# Design review: a minibinder for a Bacillota PTS EIIB type-2 domain

The site on this target, a PTS EIIB type-2 domain-containing protein from Bacillota, offers little charge to pair with. It consists mostly of small or aliphatic residues in helices and loops, mixed with hydroxyl and amide groups. A binder has to fit that surface closely without burying polar groups that then lack a partner.

Target sequence: MAEEKIVVVVCGAGFATSTAGENEVKKVAKELGIKVKLNKRRATELKTVLSTMQPDMYLLMTPVTTELNAPKVNGVPFISGIGKEEAMEEMRQILKG

The starting design, a helical minibinder of 87 residues: PAAVNKFIWAFLMKASDEEADRGITMLKIIFGDEELKEKLIDAADNVDDIDELADEFIEAAEDGDEEAAKRFVEEVARKYGRRRHHH

Modelled complex:
């Protein structure tokens, strides 16, 4: 229903992986013809995210143990380049709605 | 579910924030070099215990530079990689 989706990209302390994750989310958004607001957050900020936001999706560029309030996608394939299409398809299914 | 992705995730689960930053730097070097990448993928496919490979990578991440990345990959390729004859 909403034309704009909120995606939280969860990164480690240095945000070293964030660009890879963001680029792939932008590609999916373009493919689906939707707008996406990208929010980069550290794993340590997730309690605040859970209390202040209702994202449409989390992209995990680092592991989290916190129970999340939206579907999550493992972003490691975007680091390695292996299994990328499967991860892209997961994002497509979630962001379609 | 490639073994190398399981290795990366295991490393990220185990690493401190500082180790994770250094390790990600090393992974960018490794995956930016086709020979290093193929060696790491092969080692991950052959190792019996992914957690052990992750522990070794965390230890290499204490230095976290290009030389540490190359050394790690060459060592694990030697330890776990498929052997080939050379002419």
């Amino acid at each position: 229903m909403a034309e704009e989706k909120i995606v939280v990209v969860v990164c480690g302390a240095g945000f070293a992986t964030s660009t890879a994750g963001e680029n792939e989310v932008k590609k999916v958004a373009k493919e689906l013809g939707i707008k996406v607001k990208l929010n980069k957050r550290r794993a340590t900020e997730l309690k605040t995210v859970l209390s202040t936001m209702q994202p449409d999706m989390y992209l995990l560029m680092t592991p989290v143990t916190t129970e999340l309030n939206a579907p999550k996608v493992n972003g490691v394939p975007f680091i390695s380049g292996i299994g990328k299409e499967e991860a892209m398809e997961e994002m497509r299914q979630i962001l379609k709605g | 579910p490639a073994a190398v992705n399981k290795f990366i995730w295991a490393f990220l689960m185990k690493a401190s924030d500082e180790e994770a930053d250094r390790g990600i730097t090393m992974l960018k070097i490794i995956f930016g070099d086709e020979e290093l990448k193929e060696k790491l993928i092969d080692a991950a496919d052959n190792v019996d215990d992914i957690d052990e490979l992750a522990d070794e990578f965390i230890e290499a991440a204490e230095d976290g530079d290009e030389e540490a990345a190359k050394r790690f990959v060459e060592e694990v390729a030697r330890k776990y990689g498929r052997r080939r004859h050379h002419h």

All structures and binding effects here are computed, not measured. Each mutant carries swaps in the binder and is compared with the baseline, the best design up to that point.

1. Mutant N5F with M13F, modelled against the target, shows a large loss in affinity. In helix 1 of the baseline, Asn5 rests on target Val76 and hydrogen-bonds to Ser80 and the Ile82 backbone, while Met13 lies against target Pro63. The mutant cannot be placed reliably. A phenyl ring cannot replace the amide's hydrogen bonds, which is a plausible cause, though M13F may contribute. The starting design stays.

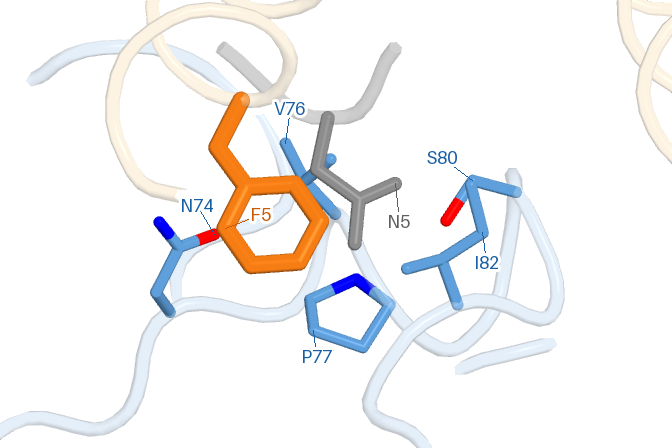
N5F near target Val76, Ser80 and Ile82, with the old side chain gray, the new one orange and target residues blue. Each close-up shows one of several predicted models, with close polar atoms joined by dashes; the text goes by what most predictions agree on, which may be fewer bonds.

2. Predicted affinity after K28F and F31M is improved. In helix 2, Lys28 only grazes target Ala16, whereas Phe28 also brushes target Ile79. Met31 keeps the contact that Phe31 makes with target Ser80. Removing a charge beside nonpolar side chains may help, as may the flexibility of methionine, but the effects are not separated. This mutant becomes the baseline.

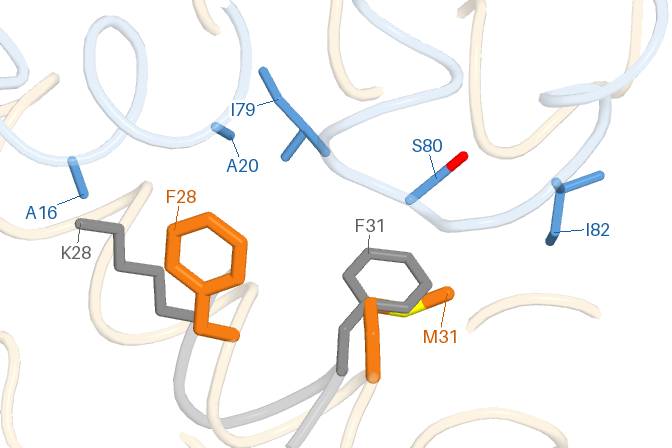
K28F and F31M with target Ala16, Ile79, Ser80 and Ile82.

3. In terms of predicted binding, A2P with N46H is an improvement over the baseline. Ala2, in the binder's N-terminal loop, hardly reaches target Ile82, but Pro2 sits against it. Binder position 46, in helix 3, makes no lasting contact as either residue. Proline's rigid, nonpolar ring is therefore the likelier explanation, although an indirect effect of His46 is possible. Both swaps carry forward.

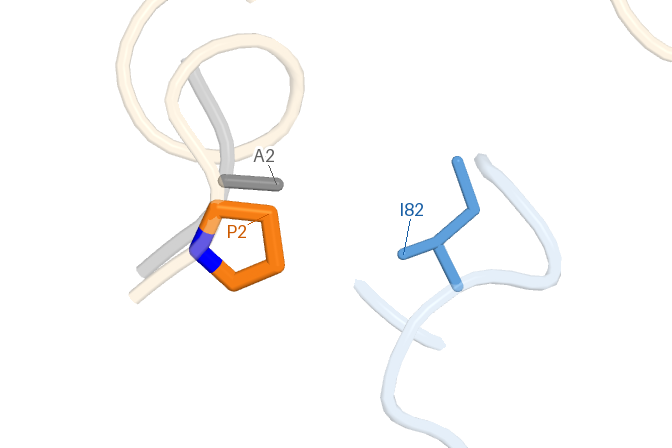
A2P beside target Ile82.

4. The computed binding verdict on F7M with M13G is about steady. Binder position 7, in helix 1, stays out of the interface. Gly13 gives up the packing of Met13 against target Pro63 and only skims Thr62 and Pro63, and binder Leu12 loses its Pro63 contact too. That packing seems dispensable, unless something offsets its loss. The baseline is unchanged.

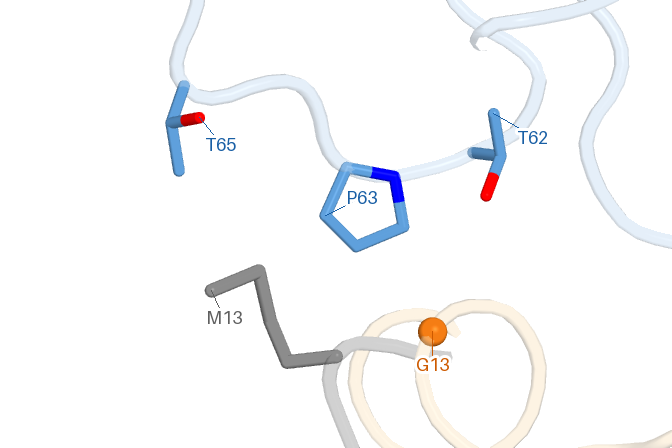
M13G with target Thr62, Pro63 and Thr65.

5. With P2A and D17E, predicted affinity worsens. Returning to Ala2 loosens the contact with target Ile82. In helix 2, Glu17 lies against target Ala13 as Asp17 does, and adds a salt bridge to target Arg42. The new charge pair, perhaps weakened by surrounding water, apparently does not make up for losing the proline, and glutamate may have a cost of its own. Neither swap is kept.

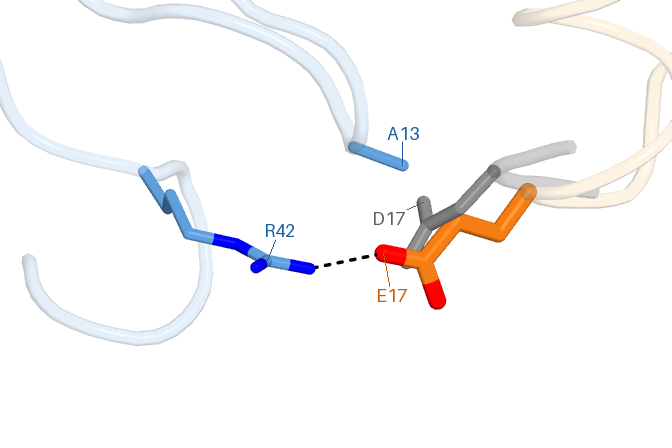
D17E with target Ala13 and Arg42.

6. D17I with I41L is predicted to disfavor complex formation. Binder Ile17 still meets target Ala13, but in helix 3, Leu41 only grazes target Ile82, where Ile41 packs against it. Binder Val4 picks up a contact with that same residue. The altered branching at position 41 may fit less well, or the acid at position 17 may be missed near target Arg42. The baseline stands.

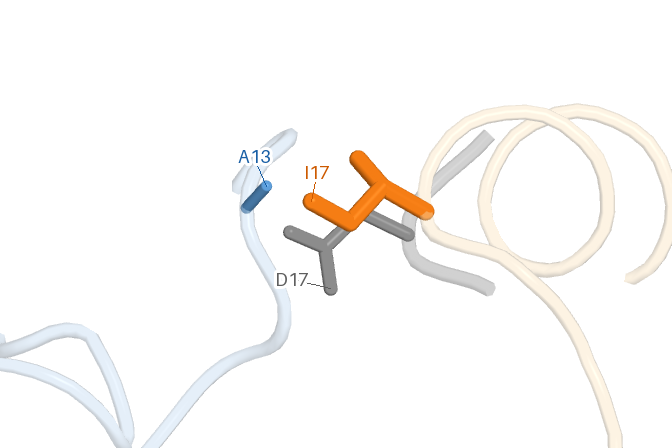
D17I beside target Ala13.

7. Mutant N5F with L12V, modelled against the target, shows a large loss in affinity. No dependable bound arrangement emerges, so its contacts cannot be read. The swaps remove the Asn5 amide that bonds to target Ser80 and Ile82, and shorten Leu12, which rests on target Pro63. N5F is shared with mutant 1, which points to position 5, though neither mutant tests it alone. Both swaps are dropped.

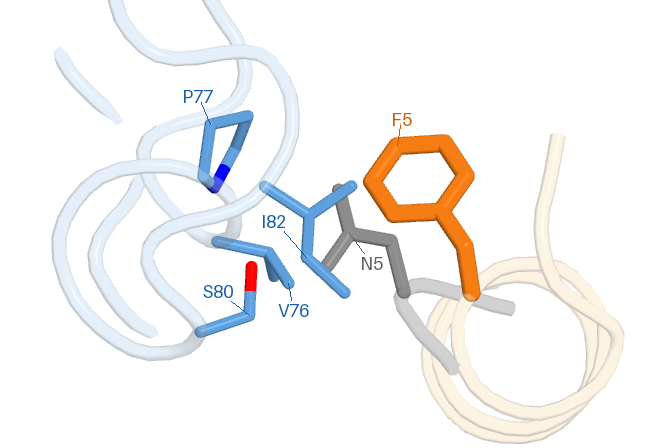
N5F with target Val76, Pro77, Ser80 and Ile82.

8. Computed affinity after P2D and L12I is reduced. Asp2 loses the proline's contact with target Ile82, and Ile12 meets target Thr62 instead of Pro63. Binder Asp17 trades its packing on target Ala13 for a hydrogen bond to the Gly14 backbone and a salt bridge with Arg42, while binder Ala20 takes over at Ala13. As in mutant 5, new polar contacts do not appear to compensate for losing Pro2. The baseline stays.

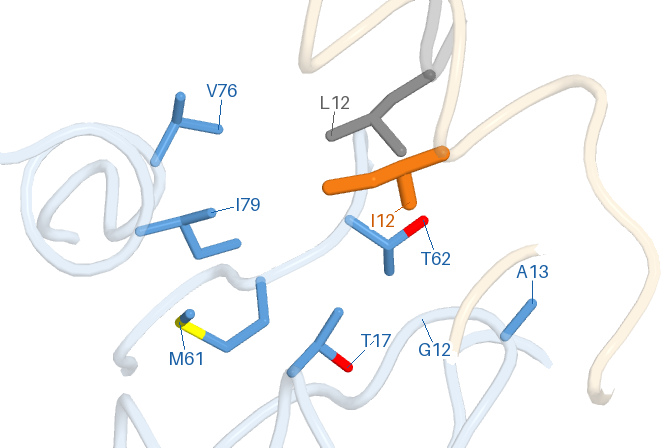
L12I with target Met61, Thr62 and Val76.

9. For predicted binding, I8V with W9E is a step backward from the baseline. In helix 1, Trp9 spans target Leu60, Thr62, Pro63, Asn74 and Val76. Glu9 retains Pro63 and Val76 and hydrogen-bonds to Asn74, but leaves the rest. Binder Val8 keeps target Val76 while losing the reach of Ile8 to Ser80. Less nonpolar coverage and a partly buried charge are likely costs. Neither swap carries forward.

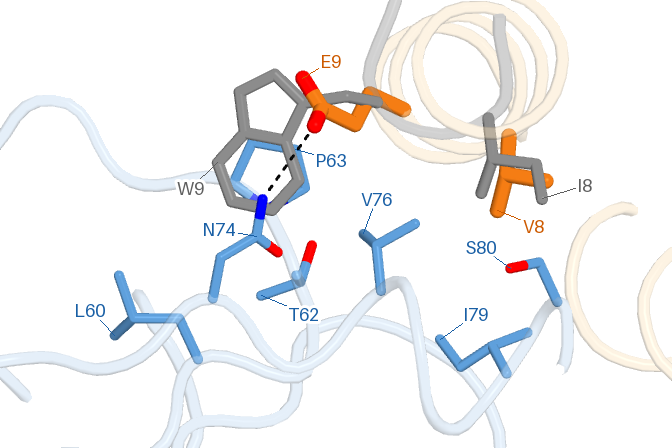
I8V and W9E with target Leu60, Pro63, Asn74, Val76 and Ser80.

10. The computed verdict on I24V with F28I is that binding worsens. In helix 2, Ile24 contacts target Thr17 and Ile79, whereas Val24 contacts target Ala16 and Thr17. Ile28 loses the light touch of Phe28 on target Ala16 and Ile79, and binder Trp9 slips off target Leu60. Shrinking these neighboring side chains together withdraws them from Ile79, which may explain the loss. The baseline is retained.

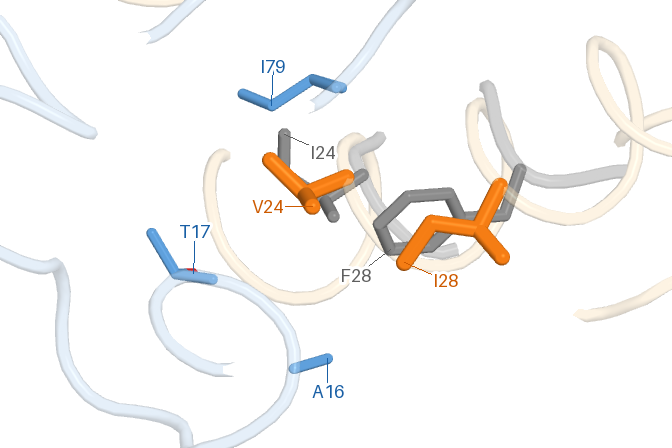
I24V and F28I with target Ala16, Thr17 and Ile79.

11. With M13G and I24V, predicted affinity improves. Binder Val24, now alongside Phe28, reaches target Ala16 while keeping Thr17 and Ile79. Gly13 only skims target Pro63, and binder Leu12 again loses that contact. Since M13G is part of the roughly neutral mutant 4, the valine's fit is the more probable source of the gain, and mutant 10 suggests that this fit depends on the residue at position 28. Both swaps enter the baseline.

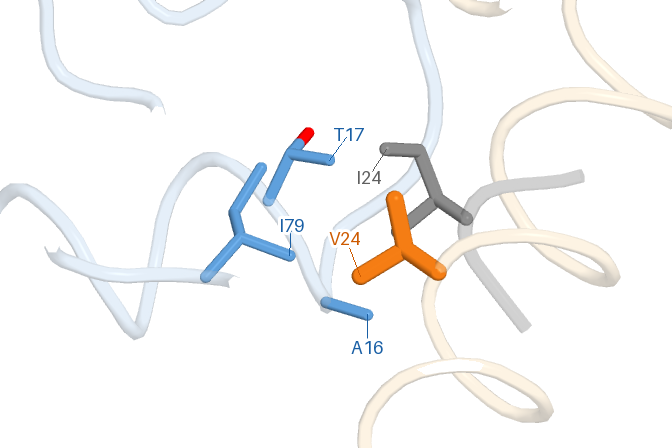
I24V with target Ala16, Thr17 and Ile79.

12. F28K with M31F is expected to strongly disfavor complex formation. In the current baseline, Phe28 lies against target Ile79, and Met31 against target Ser80 and Ile82. Restoring the starting residues leaves Lys28 without a stable contact and Phe31 with Ser80 alone. Binder Ile8 also loses target Ser80, and Val24 loses target Ile79, suggesting that these side chains support one another as a nonpolar cluster. The reversal is discarded.

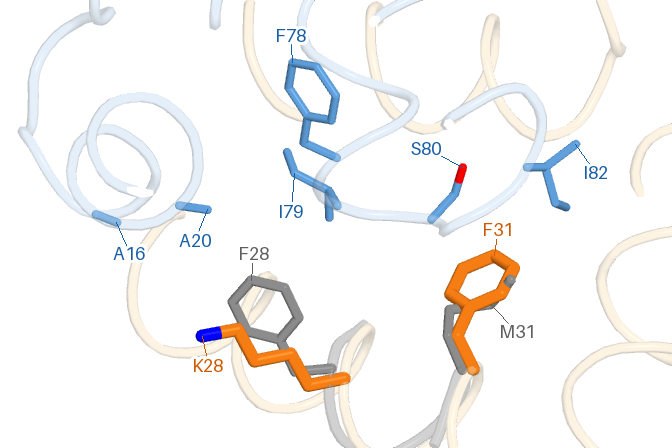
F28K and M31F with target Ile79, Ser80 and Ile82.

13. Mutant P2E with F28E, modelled against the target, shows a large loss in affinity. Glu2 does not hold the proline's contact with target Ile82, Glu28 does not hold the ring's contact with target Ile79, and binder Val24 comes away from Ile79 as well. Carboxylates are costly to strip of water and get little in return from isoleucine, so either swap could contribute. The baseline stands.

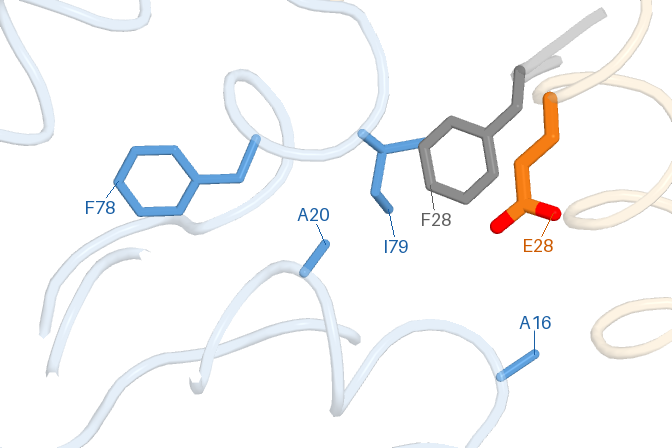
F28E with target Ala16, Ala20, Phe78 and Ile79.

14. Predicted affinity after N5T and W9A is greatly reduced. The mutant has no trustworthy placement on the target. Alanine removes the indole that stretches from target Leu60 to Val76, and threonine is probably too short to reproduce the Asn5 hydrogen bonds to target Ser80 and Ile82. Helix 1 plausibly loses its main anchors together, but their shares are unknown. Neither swap is kept.

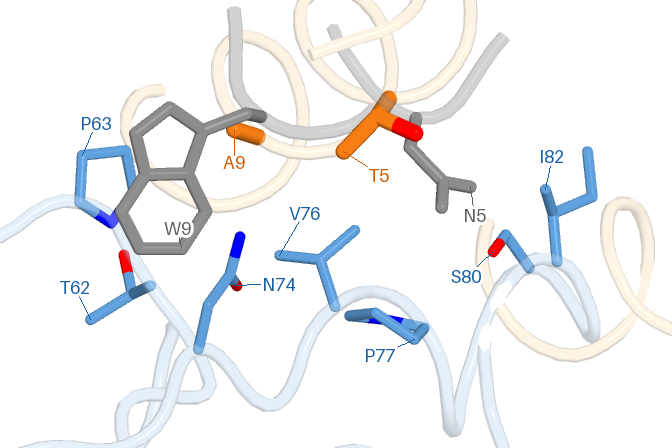
N5T and W9A with target Pro63, Asn74, Val76, Ser80 and Ile82.

15. In terms of computed binding, P2S with N5H falls behind the baseline. His5 preserves the contact with target Val76 and the hydrogen bonds to Ser80 and the Ile82 backbone, and adds packing against Pro77 and Ile82. Binder Ser2, however, lets go of Ile82. Losing the proline is the more visible cause, so histidine itself may be tolerated at position 5. The baseline is unchanged.

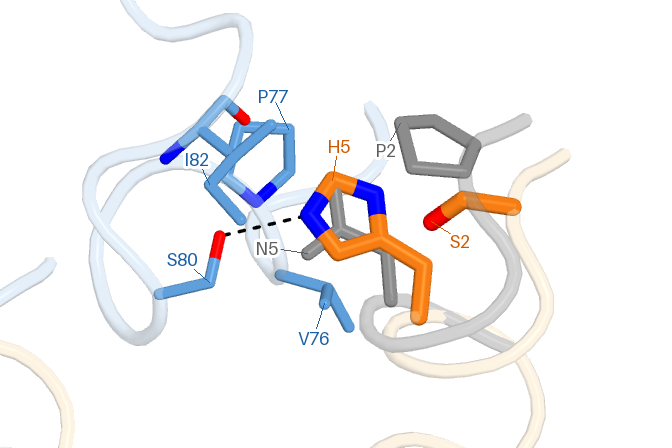
P2S and N5H with target Val76, Pro77, Ser80 and Ile82.

16. The predicted binding verdict on W9A with V24L is much worse. Ala9 only brushes target Pro63 and Val76, leaving most of the tryptophan's footprint empty. Leu24 keeps target Ala16 and Thr17 but not Ile79, which binder Leu27 and Phe28 also lose. The missing indole is probably costly even with Asn5 intact, and the longer leucine may also disturb the seating of helix 2. Both swaps are dropped.

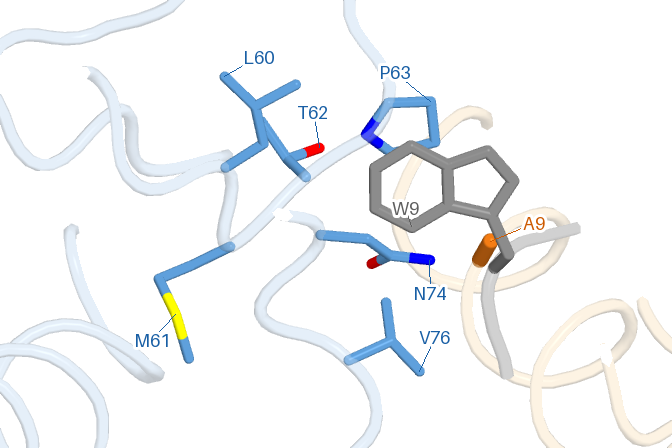
W9A with target Leu60, Thr62, Pro63, Asn74 and Val76.

17. With D17L and T25V, computed affinity worsens. Leu17 meets target Ala13 much as Asp17 does, while farther along helix 2, Val25 loses the faint contact of Thr25 with target Ala16. Binder Val24 and Leu27 both come off target Ile79. This suggests a small shift of the helix, but the contacts do not show which swap causes it. The baseline stays.

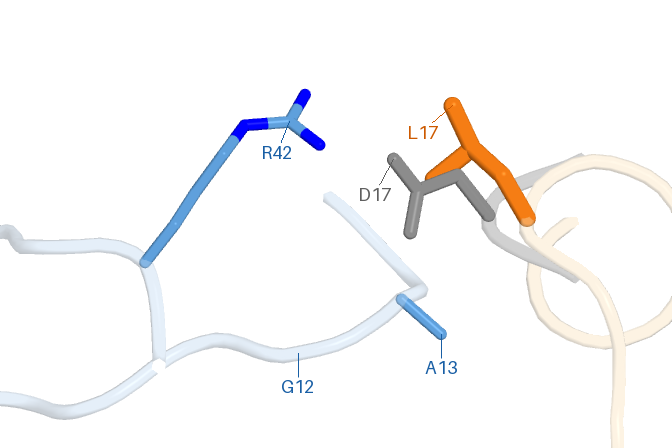
D17L with target Gly12, Ala13 and Arg42.

The best design overall is mutant 11, which carries A2P, M13G, I24V, K28F, F31M and N46H. It is predicted to bind far better than the starting design, and its interface is modelled with confidence.

Final sequence: PPAVNKFIWAFLGKASDEEADRGVTMLFIIMGDEELKEKLIDAADHVDDIDELADEFIEAAEDGDEEAAKRFVEEVARKYGRRRHHH

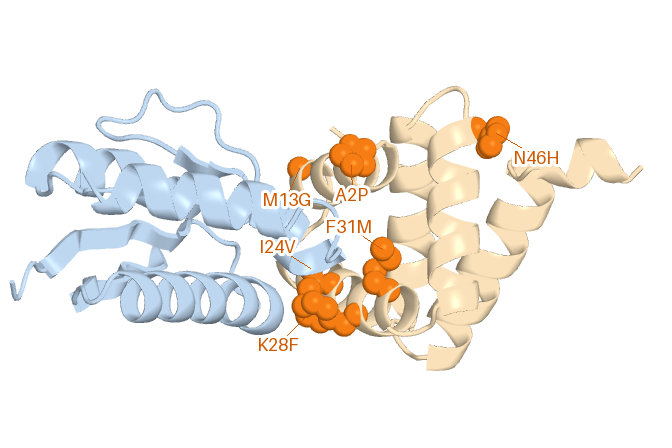
The whole final complex, with the target pale blue, the binder pale orange and side chains that differ from the start as orange spheres.

On helix 1, the predictions favor a broad aromatic side chain at position 9 and a hydrogen-bonding one at position 5. Trp9 covers the target surface around Leu60, Pro63 and Val76, while Asn5 engages target Ser80 and the Ile82 backbone, with Ile8 packed alongside. Binder position 13 can do without a side chain.

Around target Ile79 and Ile82, they favor closely fitted nonpolar residues: binder Val24, Leu27 and Phe28 for Ile79, and binder Pro2, Met31 and Ile41 for Ile82. Near target Ala13, the favored design stays polar, keeping Asp17 along with Asp21, which hydrogen-bonds to the backbone of target Phe15 and Ala16 but is never varied.

Because the swaps come in pairs, advice on any single position is an inference. With that caution, the predictions argue against phenylalanine at binder position 5, small or acidic residues at 9, charge at 28, aliphatic residues at 17 and replacing Pro2. They also give no support to gaining a salt bridge with target Arg42 at the expense of the packing around Ile82.